The starting design is an antibody Fv, modelled against 4-hydroxybenzoyl-CoA thioesterase with its VH loops making most of the contact. All structures and binding outcomes here are computational predictions, not measurements.

Target: MTGRTAVTRTRVRFGETDAAGIVFYPTFFVWFDLGTTALLRSAATESLRLGDGHPRWPLPIVESGARFSAPLYFDDPIAIRSSVVEIGTRSLRVEHVILRGETEVARGFEVRVFIAVGEGGAIASEPLPDELRASLSAAITVDDRD

Starting design: VH: EVQLVQSGAEVKKPGASVKVSCKASGYTISSYETYWVRQAPGQGLEWIGEIIAAIGFTNFNEKFKSRATLTVDTSTSTAYLELSSLRSEDTAVYYCARQFREFYWGQGTLVTVSS VL: DIQMTQSPSSLSASVGDRVTITCKASQNIGSYLAWFQQKPGKAPKGLIYSASNLESGVPSRFSGSGSGTDFTLTISSLQPEDFATYYCQQQSSDTLTFGQGTKVEIK

In silico complex, binder last:
Amino acid sequence: MTGRTAVTRTRVRFGETDAAGIVFYPTFFVWFDLGTTALLRSAATESLRLGDGHPRWPLPIVESGARFSAPLYFDDPIAIRSSVVEIGTRSLRVEHVILRGETEVARGFEVRVFIAVGEGGAIASEPLPDELRASLSAAITVDDRD
Amino acid sequence: EVQLVQSGAEVKKPGASVKVSCKASGYTISSYETYWVRQAPGQGLEWIGEIIAAIGFTNFNEKFKSRATLTVDTSTSTAYLELSSLRSEDTAVYYCARQFREFYWGQGTLVTVSS
Amino acid sequence: DIQMTQSPSSLSASVGDRVTITCKASQNIGSYLAWFQQKPGKAPKGLIYSASNLESGVPSRFSGSGSGTDFTLTISSLQPEDFATYYCQQQSSDTLTFGQGTKVEIK
Repeated sequence: MTGRTAVTRTRVRFGETDAAGIVFYPTFFVWFDLGTTALLRSAATESLRLGDGHPRWPLPIVESGARFSAPLYFDDPIAIRSSVVEIGTRSLRVEHVILRGETEVARGFEVRVFIAVGEGGAIASEPLPDELRASLSAAITVDDRD
Repeated sequence: EVQLVQSGAEVKKPGASVKVSCKASGYTISSYETYWVRQAPGQGLEWIGEIIAAIGFTNFNEKFKSRATLTVDTSTSTAYLELSSLRSEDTAVYYCARQFREFYWGQGTLVTVSS
Repeated sequence: DIQMTQSPSSLSASVGDRVTITCKASQNIGSYLAWFQQKPGKAPKGLIYSASNLESGVPSRFSGSGSGTDFTLTISSLQPEDFATYYCQQQSSDTLTFGQGTKVEIK
């Protein structure tokens, strides 16, 4: 069962390609992060706003990976489709599909854990806030254009 | 394909310790919550604690906090519960479980504490 | 700690009956409640997560409802294989607690 989905659209930029003229593989992980950011922005609640007014998502990655199926070239239009596929008390799994038109060119995932930073910089895990967990679980698709 | 397989039954004397193992397959054990739960004969379920090894997080029922230790060995994909200073009321079936949307439980480990 | 109180502690019902089990939390837990089924001699099995969502493979005769402090598990038409003990568990706080259980017996 799939929860919230965000679609982010962009084009491959020249600086994202390597000497062979295809997208340099670390770029895909930058795109996964953009997709997760779009997901979290679309699910934003008061529980994600911090006292200094800046959005912070205390959801570090504990596991990530990717498979690559086809190359991408400069100026290829792409869609980054990012979906919540598992959500627990303290953790969630996001899956990403990179599309050129109808063609899947890559697929990745991120497992993230919700944390709080305590006194002295100590890290502890806390349950996902109610509103955030509910928003991420809802089967809603948003298209995060521009 | 997610499976949790626990170590066999144990008989212990009061004051001893027991270490129950829980071997996971089909996922990366350190990345997810692993629960520990016990059930005394004829009684309900009692939560002991949980671990997320990837971030060094443990959380315990206050009742067990001074006597319980949770660890994960990622090289063997195995979680461990160690309970020390055993008493007869610690006689129970001990379960591990993966906490995610779908719950996967180990088969249980009977620990008997008798003089 | 958040206390979870189930009602009733046990019940007897016939095949085909509608069965309702309640779970009450000592404080607001949002929708962070799970339901488990346990048959004698077996490990518990998850039924419901987030108060109302069926786990994979759970028959549609099971349903969960409620939020805040009052929650209900309903079996719309009891089947012989539903003879079991049912537990709720809150997942909102740092300490996760179970209700005391409800044993469902067939008349």

Numbering is sequential along each chain. Binder residues are marked VH or VL, and unmarked residues belong to the target. Arg90, in a target loop, forms salt bridges with VH Glu50 and VL Asp94. CDR-H1 reaches Glu63, CDR-H2 covers Val62 and Val113, CDR-H3 lies by Glu86, and CDR-L1 meets a helix at Asp130. Each round alters the parent, the best design so far.

## Round 1: CDR-H3 and CDR-L2

VH Gln99, hydrogen-bonded to Thr89, changes to Ile. VH Phe100, resting on Glu86 and Ser91 through Arg93, changes to Leu, and VL Ser56, without a steady contact, to Asp.

The combination is predicted to weaken binding and is dropped. The variant cannot be placed reliably, so the cause is unclear.

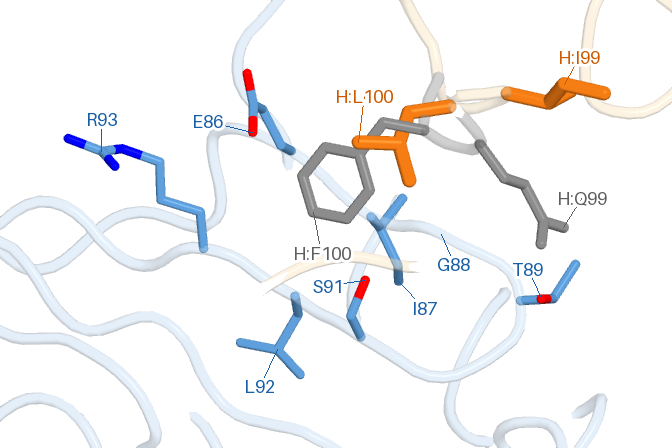
VH Gln99 to Ile and VH Phe100 to Leu near Glu86 and Thr89, with old side chains gray, new ones orange and target residues blue. Here and below, any dashes link polar atoms that lie close in one sampled model; the text goes by what most predictions agree on, which may be fewer bonds.

## Round 2: An aromatic in CDR-H3

VH Arg101, which hydrogen-bonds to the backbone of Met1 and Val85, changes to Tyr.

This is predicted to be harmful, and the parent stays. No dependable pose emerges, though losing those bonds may matter in this setting.

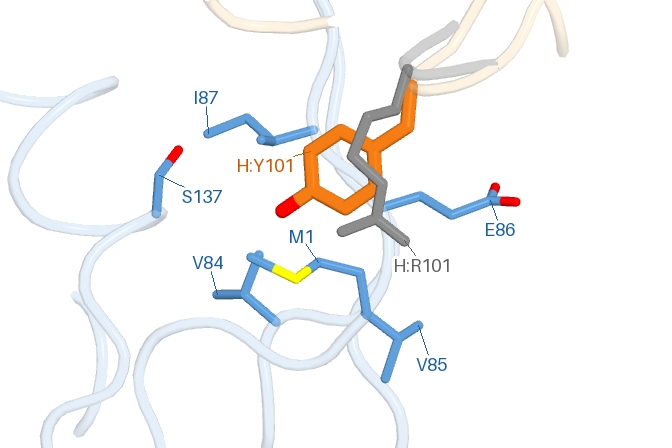
VH Arg101 to Tyr near Met1 and Val85.

## Round 3: CDR-H1 with CDR-H3

VH Arg101 to Tyr returns alongside VH Tyr27 to Arg, at a position with no steady contact.

The modelled interface improves, and both changes carry forward. VH Arg27 forms a salt bridge with Glu86, which loses its bridge to VH Arg98, and sits near the like-charged Arg93. VH Tyr101 lies against Met1, Val85 through Ile87 and Ser137, pairing its backbone with that of Ile87. Since the tyrosine alone is unfavorable, the new arginine probably helps it settle.

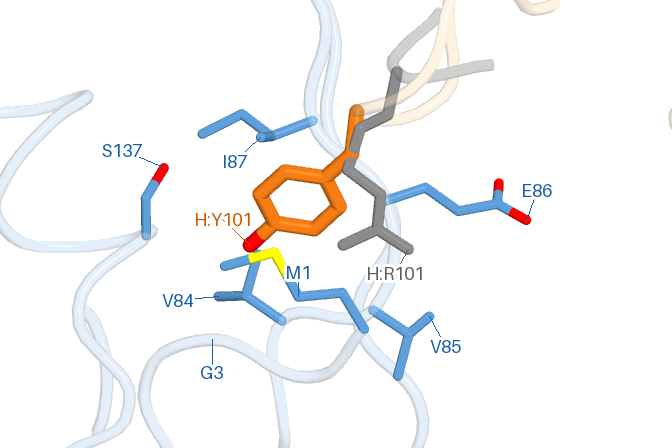
VH Arg101 to Tyr near Met1, Ile87 and Ser137.

## Round 4: More polar side chains

VH Ile55, on Val113, changes to Glu, and VH Phe100, on Glu86, to Tyr. VL Tyr32, which touches Asp130 and Arg133 and bonds to the helix backbone, changes to His.

The variant is expected to be a much weaker binder and is discarded. Its placement is uncertain, but a charge beside the nonpolar Val113 is a plausible cost.

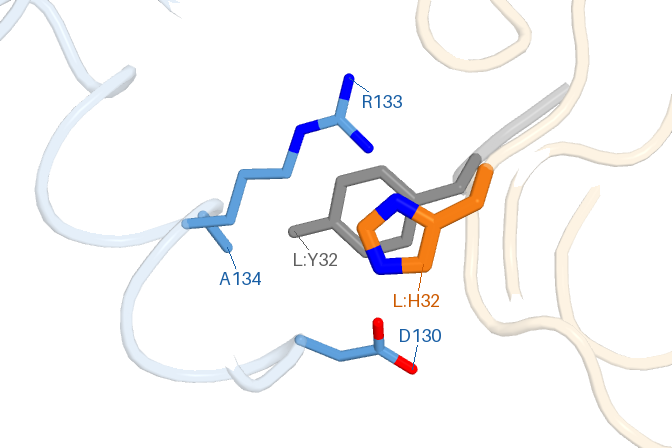
VL Tyr32 to His near Asp130 and Arg133, overlaid on the parent's pose.

## Round 5: Phenylalanines and a proline

VH Ser31 and VH Tyr35, hydrogen-bonded to Glu63 and Thr89 respectively, both change to Phe. VL Leu96, which grazes Thr89, changes to Pro.

Predicted binding weakens sharply, so the parent remains. There is no trustworthy pose, but phenylalanine lacks the hydroxyl of either old residue, and proline may distort CDR-L3.

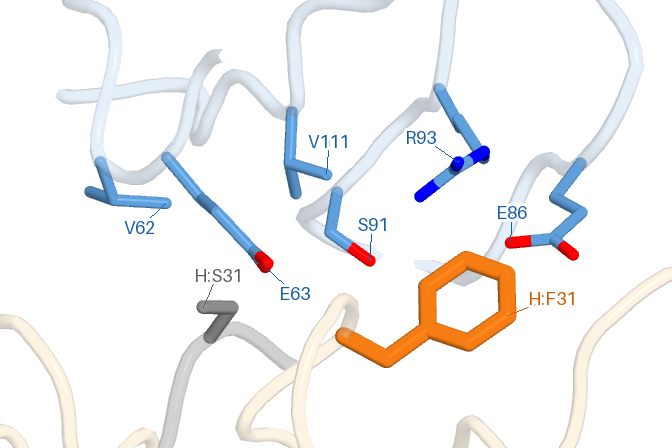
VH Ser31 to Phe near Glu63 and Val111, overlaid on the parent's pose.

## Round 6: A hydroxyl in CDR-L1

VL Tyr32 changes to Phe. The tyrosine rests on Asp130 and Arg133 and hydrogen-bonds to the backbone of Asp130 and Ala134.

This single change is predicted to be helpful and is kept. The bonds disappear, while the ring now lies against Ala134 too. Burying a hydroxyl means stripping away its water, and these bonds may not repay that cost.

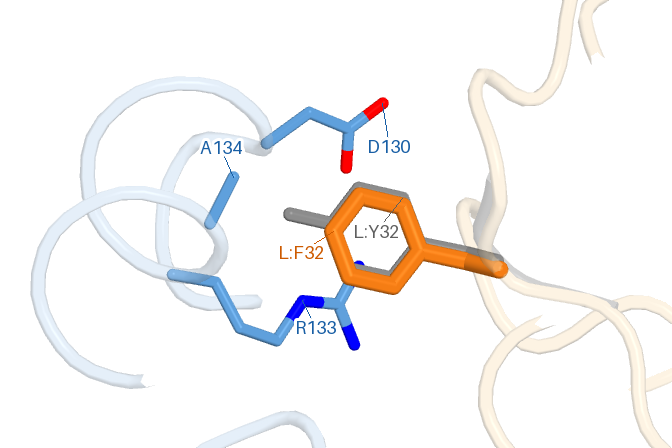
VL Tyr32 to Phe beside Asp130, Arg133 and Ala134.

## Round 7: Smaller VH residues

VH Tyr32, which bonds to Glu86 and Arg93 and covers Val111, changes to Asp. VH Ile55, now only brushing Val62, Val113 and nearby residues, changes to Val.

The modelled interface deteriorates markedly, and neither is kept. VH Val55 sits on Val62 and Val113, but VH Asp32 finds no steady partner. An acid near Glu63 and Glu86 is the likelier problem.

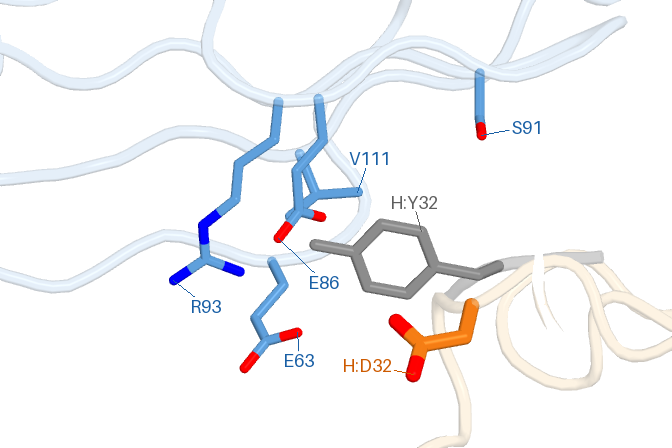
VH Tyr32 to Asp near Glu86, Arg93 and Val111.

## Round 8: Neighbors in CDR-H1

VH Arg27, salt-bridged to Glu86, changes to Asn, and VH Thr28, hydrogen-bonded to Glu63, to Ala.

The pair is predicted to be harmful and is set aside. VH Asn27 offers Glu86 a neutral hydrogen bond, and VH Ala28 hardly reaches Glu63. Both acids appear less well partnered.

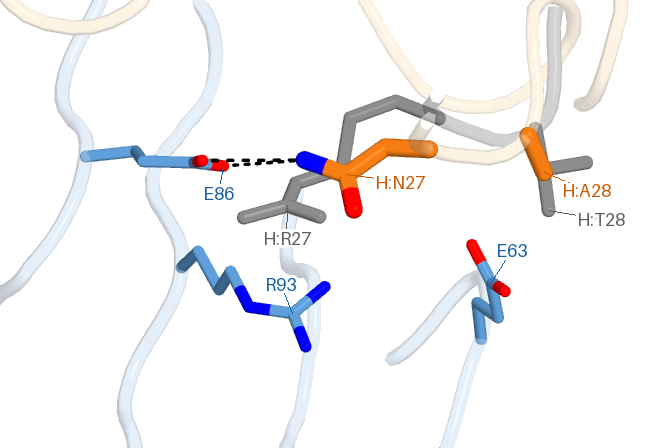
VH Arg27 to Asn and VH Thr28 to Ala near Glu63, Glu86 and Arg93.

## Round 9: Threonine and proline

VH Ser31, bonded to Glu63, changes to Thr. VH Glu102, with no lasting contact, changes to Pro.

A much weaker binder is expected, and the parent stands. VH Thr31 keeps the bond and touches Val62, while VH Pro102 skims Met1. Elsewhere, VH Glu33 and VH Tyr35 lose bonds around Thr89, although VH Gln99 gains one. A disturbed hold on that loop may be responsible.

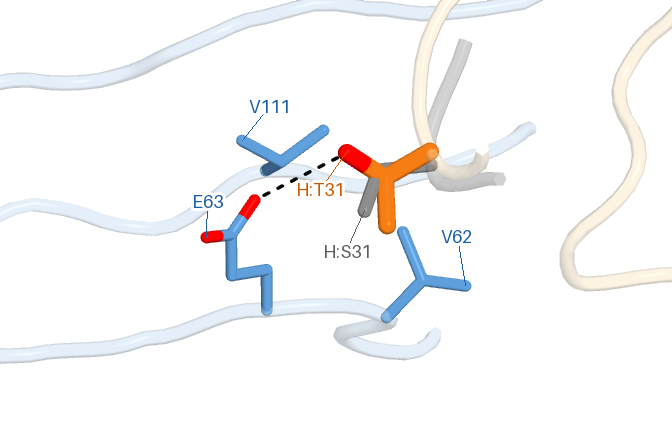
VH Ser31 to Thr beside Val62 and Glu63.

## Round 10: CDR-H2 and CDR-H3

VH Ile52, on Arg90 and Val113, and VH Phe100, on Glu86, both change to Leu. VH Glu102 to Pro is tried again.

Together they are predicted to strengthen binding, giving a new parent. VH Leu52 keeps the same partners. VH Leu100 rests on Gly88 and pairs its backbone with that of Ile87, while VH Pro102 makes only glancing contact. CDR-H3 may now fit the strand's edge better. Both CDR-H3 changes also appear in unfavorable rounds, so context seems to matter.

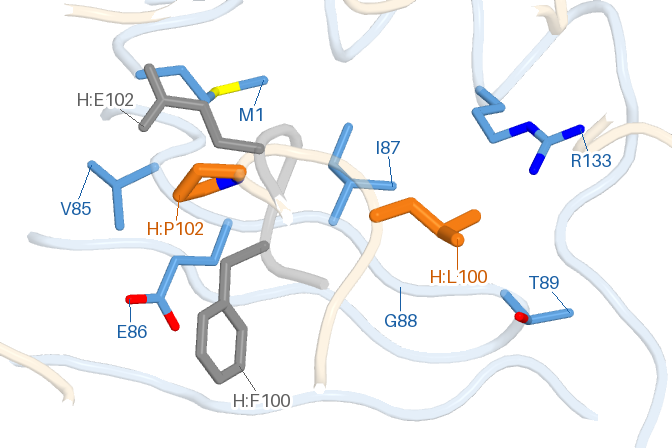
VH Phe100 to Leu and VH Glu102 to Pro near Glu86, Ile87 and Gly88, with the old binder overlaid on the new pose.

## Round 11: Changes on both chains

VH Tyr32, touching Arg93 and Val111, changes to Gly. VL Phe32, on Asp130, Arg133 and Ala134, changes to His, and the unengaged VL Ser56 to Asp.

The variant is expected to be a stronger binder and becomes the parent. VL His32 hydrogen-bonds to Asp130 and Arg133 while lying against them, VL Asp56 bonds to the Met1 backbone, and VH Gly32 just brushes Ser91. Histidine may suit this charged helix by combining a ring with polar nitrogens, though its contribution is not isolated. If so, the penalty in round 4 probably comes from the accompanying changes.

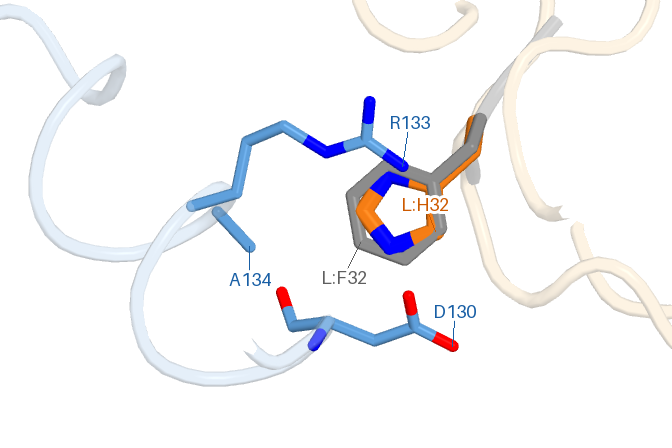
VL Phe32 to His beside Asp130 and Arg133.

## Round 12: Rearranging charge

VH Arg27, paired with Glu86, changes to Thr. VH Glu50, bonded to Thr89 and salt-bridged to Arg90, changes to Arg, and VH Phe57, on Arg90, to Ala.

This set is predicted to be very harmful and is dropped. VH Thr27 and VH Ala57 scarcely reach the target, and VH Arg50 puts positive charge against Arg90. Lost salt bridges and added repulsion are the likely reasons.

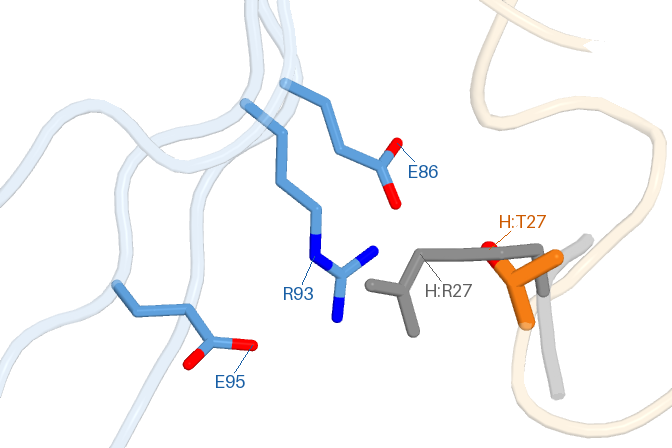
VH Arg27 to Thr near Glu86 and Arg93.

## Round 13: Tyrosines and a reversion

VH Phe57, on Arg90, changes to Tyr, as does VH Gln99, bonded to Glu86, Gly88 and Ser91. VL Asp56, bonded to Met1, returns to Ser.

The combination is predicted to be harmless but no real gain, so the parent stays. VH Tyr57 adds a hydrogen bond to Arg90, VH Tyr99 merely leans on Glu86, and VL Ser56 disengages. Gains and losses may cancel.

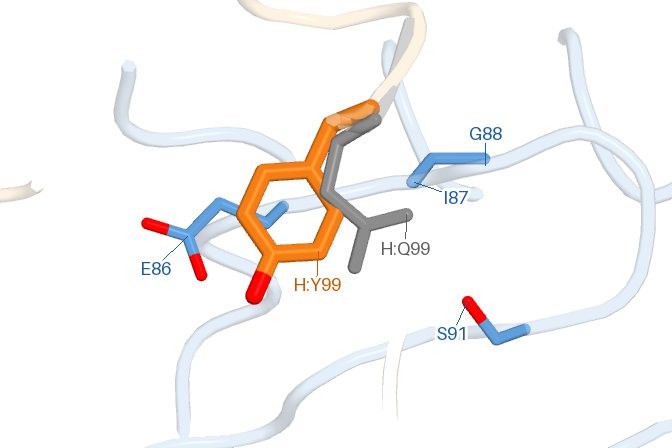
VH Gln99 to Tyr near Glu86, Gly88 and Ser91.

## Round 14: VH loops and VL framework

VH Thr28, bonded to Glu63, changes to Ala, and VH Tyr104, bonded to Glu86, to Asn. VL Tyr49, a framework residue on Met1, changes to Lys.

The modelled interface deteriorates, and the parent is retained. All three positions lose most or all of their contact. New interactions elsewhere, including a salt bridge from VH Arg98 to Glu86, apparently do not compensate.

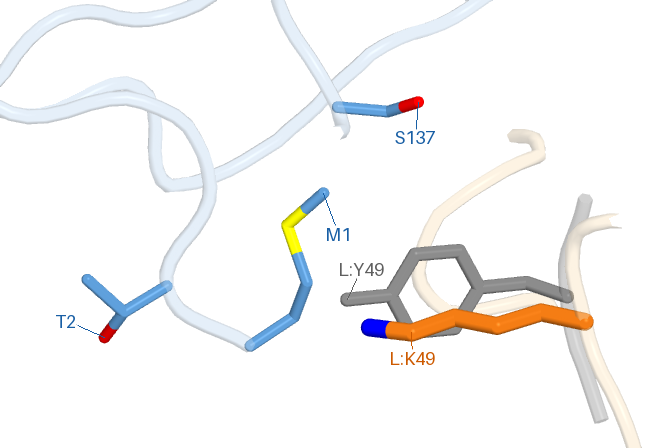
VL Tyr49 to Lys near Met1.

## Round 15: CDR-H2 and VL framework

VH Leu52, on Arg90 and Val113, changes to Gln. VH Phe57, on Arg90, changes to Trp, and VL Tyr49, on Met1, to Val.

These are predicted to weaken binding greatly, and none is kept. VH Gln52 retains only Val113, VH Trp57 still covers Arg90, and VL Val49 nearly loses Met1. Poorer nonpolar packing may contribute, but the contacts do not fully explain so large a drop.

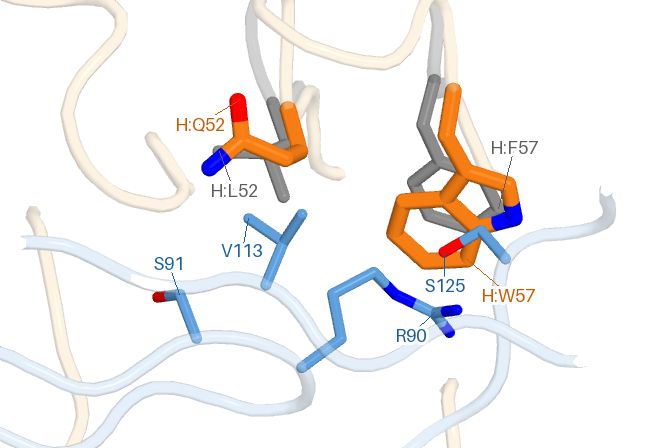
VH Leu52 to Gln and VH Phe57 to Trp near Arg90 and Val113.

## What the predictions favor

The best design comes from round 11 and is expected to be a far stronger binder than the start. It carries VH Arg27, VH Gly32, VH Leu52, VH Leu100, VH Tyr101, VH Pro102, VL His32 and VL Asp56.

Final design: VH: EVQLVQSGAEVKKPGASVKVSCKASGRTISSGETYWVRQAPGQGLEWIGEILAAIGFTNFNEKFKSRATLTVDTSTSTAYLELSSLRSEDTAVYYCARQLYPFYWGQGTLVTVSS VL: DIQMTQSPSSLSASVGDRVTITCKASQNIGSHLAWFQQKPGKAPKGLIYSASNLEDGVPSRFSGSGSGTDFTLTISSLQPEDFATYYCQQQSSDTLTFGQGTKVEIK

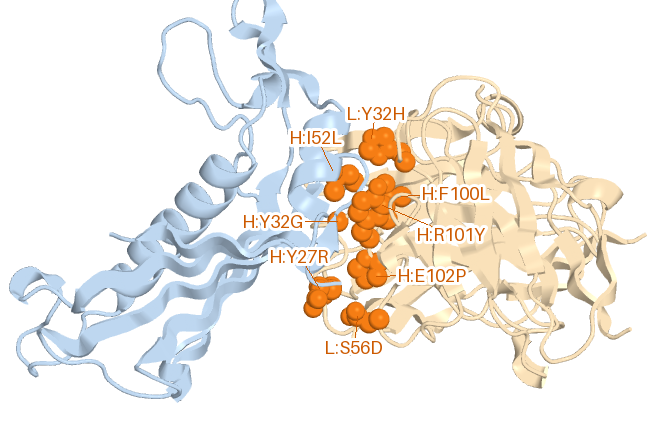
The final complex, with the target pale blue, the binder pale orange and side chains that differ from the start as orange spheres.

Around Thr89 and Arg90, the predictions favor acids at VH 50 and VL 94, hydrogen bonds from VH Glu33 and VH Tyr35, an aliphatic residue at VH 52 and an aromatic at VH 57. Along Glu86 to Gly88, they favor a positive charge at VH 27, with VH Leu100 and VH Tyr101 pairing with the target's backbone. Glu63 appears best served by small hydroxyl residues, VH Thr28 and VH Ser31. The helix suits His or Phe at VL 32, and Met1 an aromatic at VL 49.

The predictions argue against positive charge facing Arg90, acids at VH 32 or VH 55, and removing the hydroxyls that meet Glu63 and Thr89. Most of these preferences are inferred from grouped changes, so each may depend on its neighbors.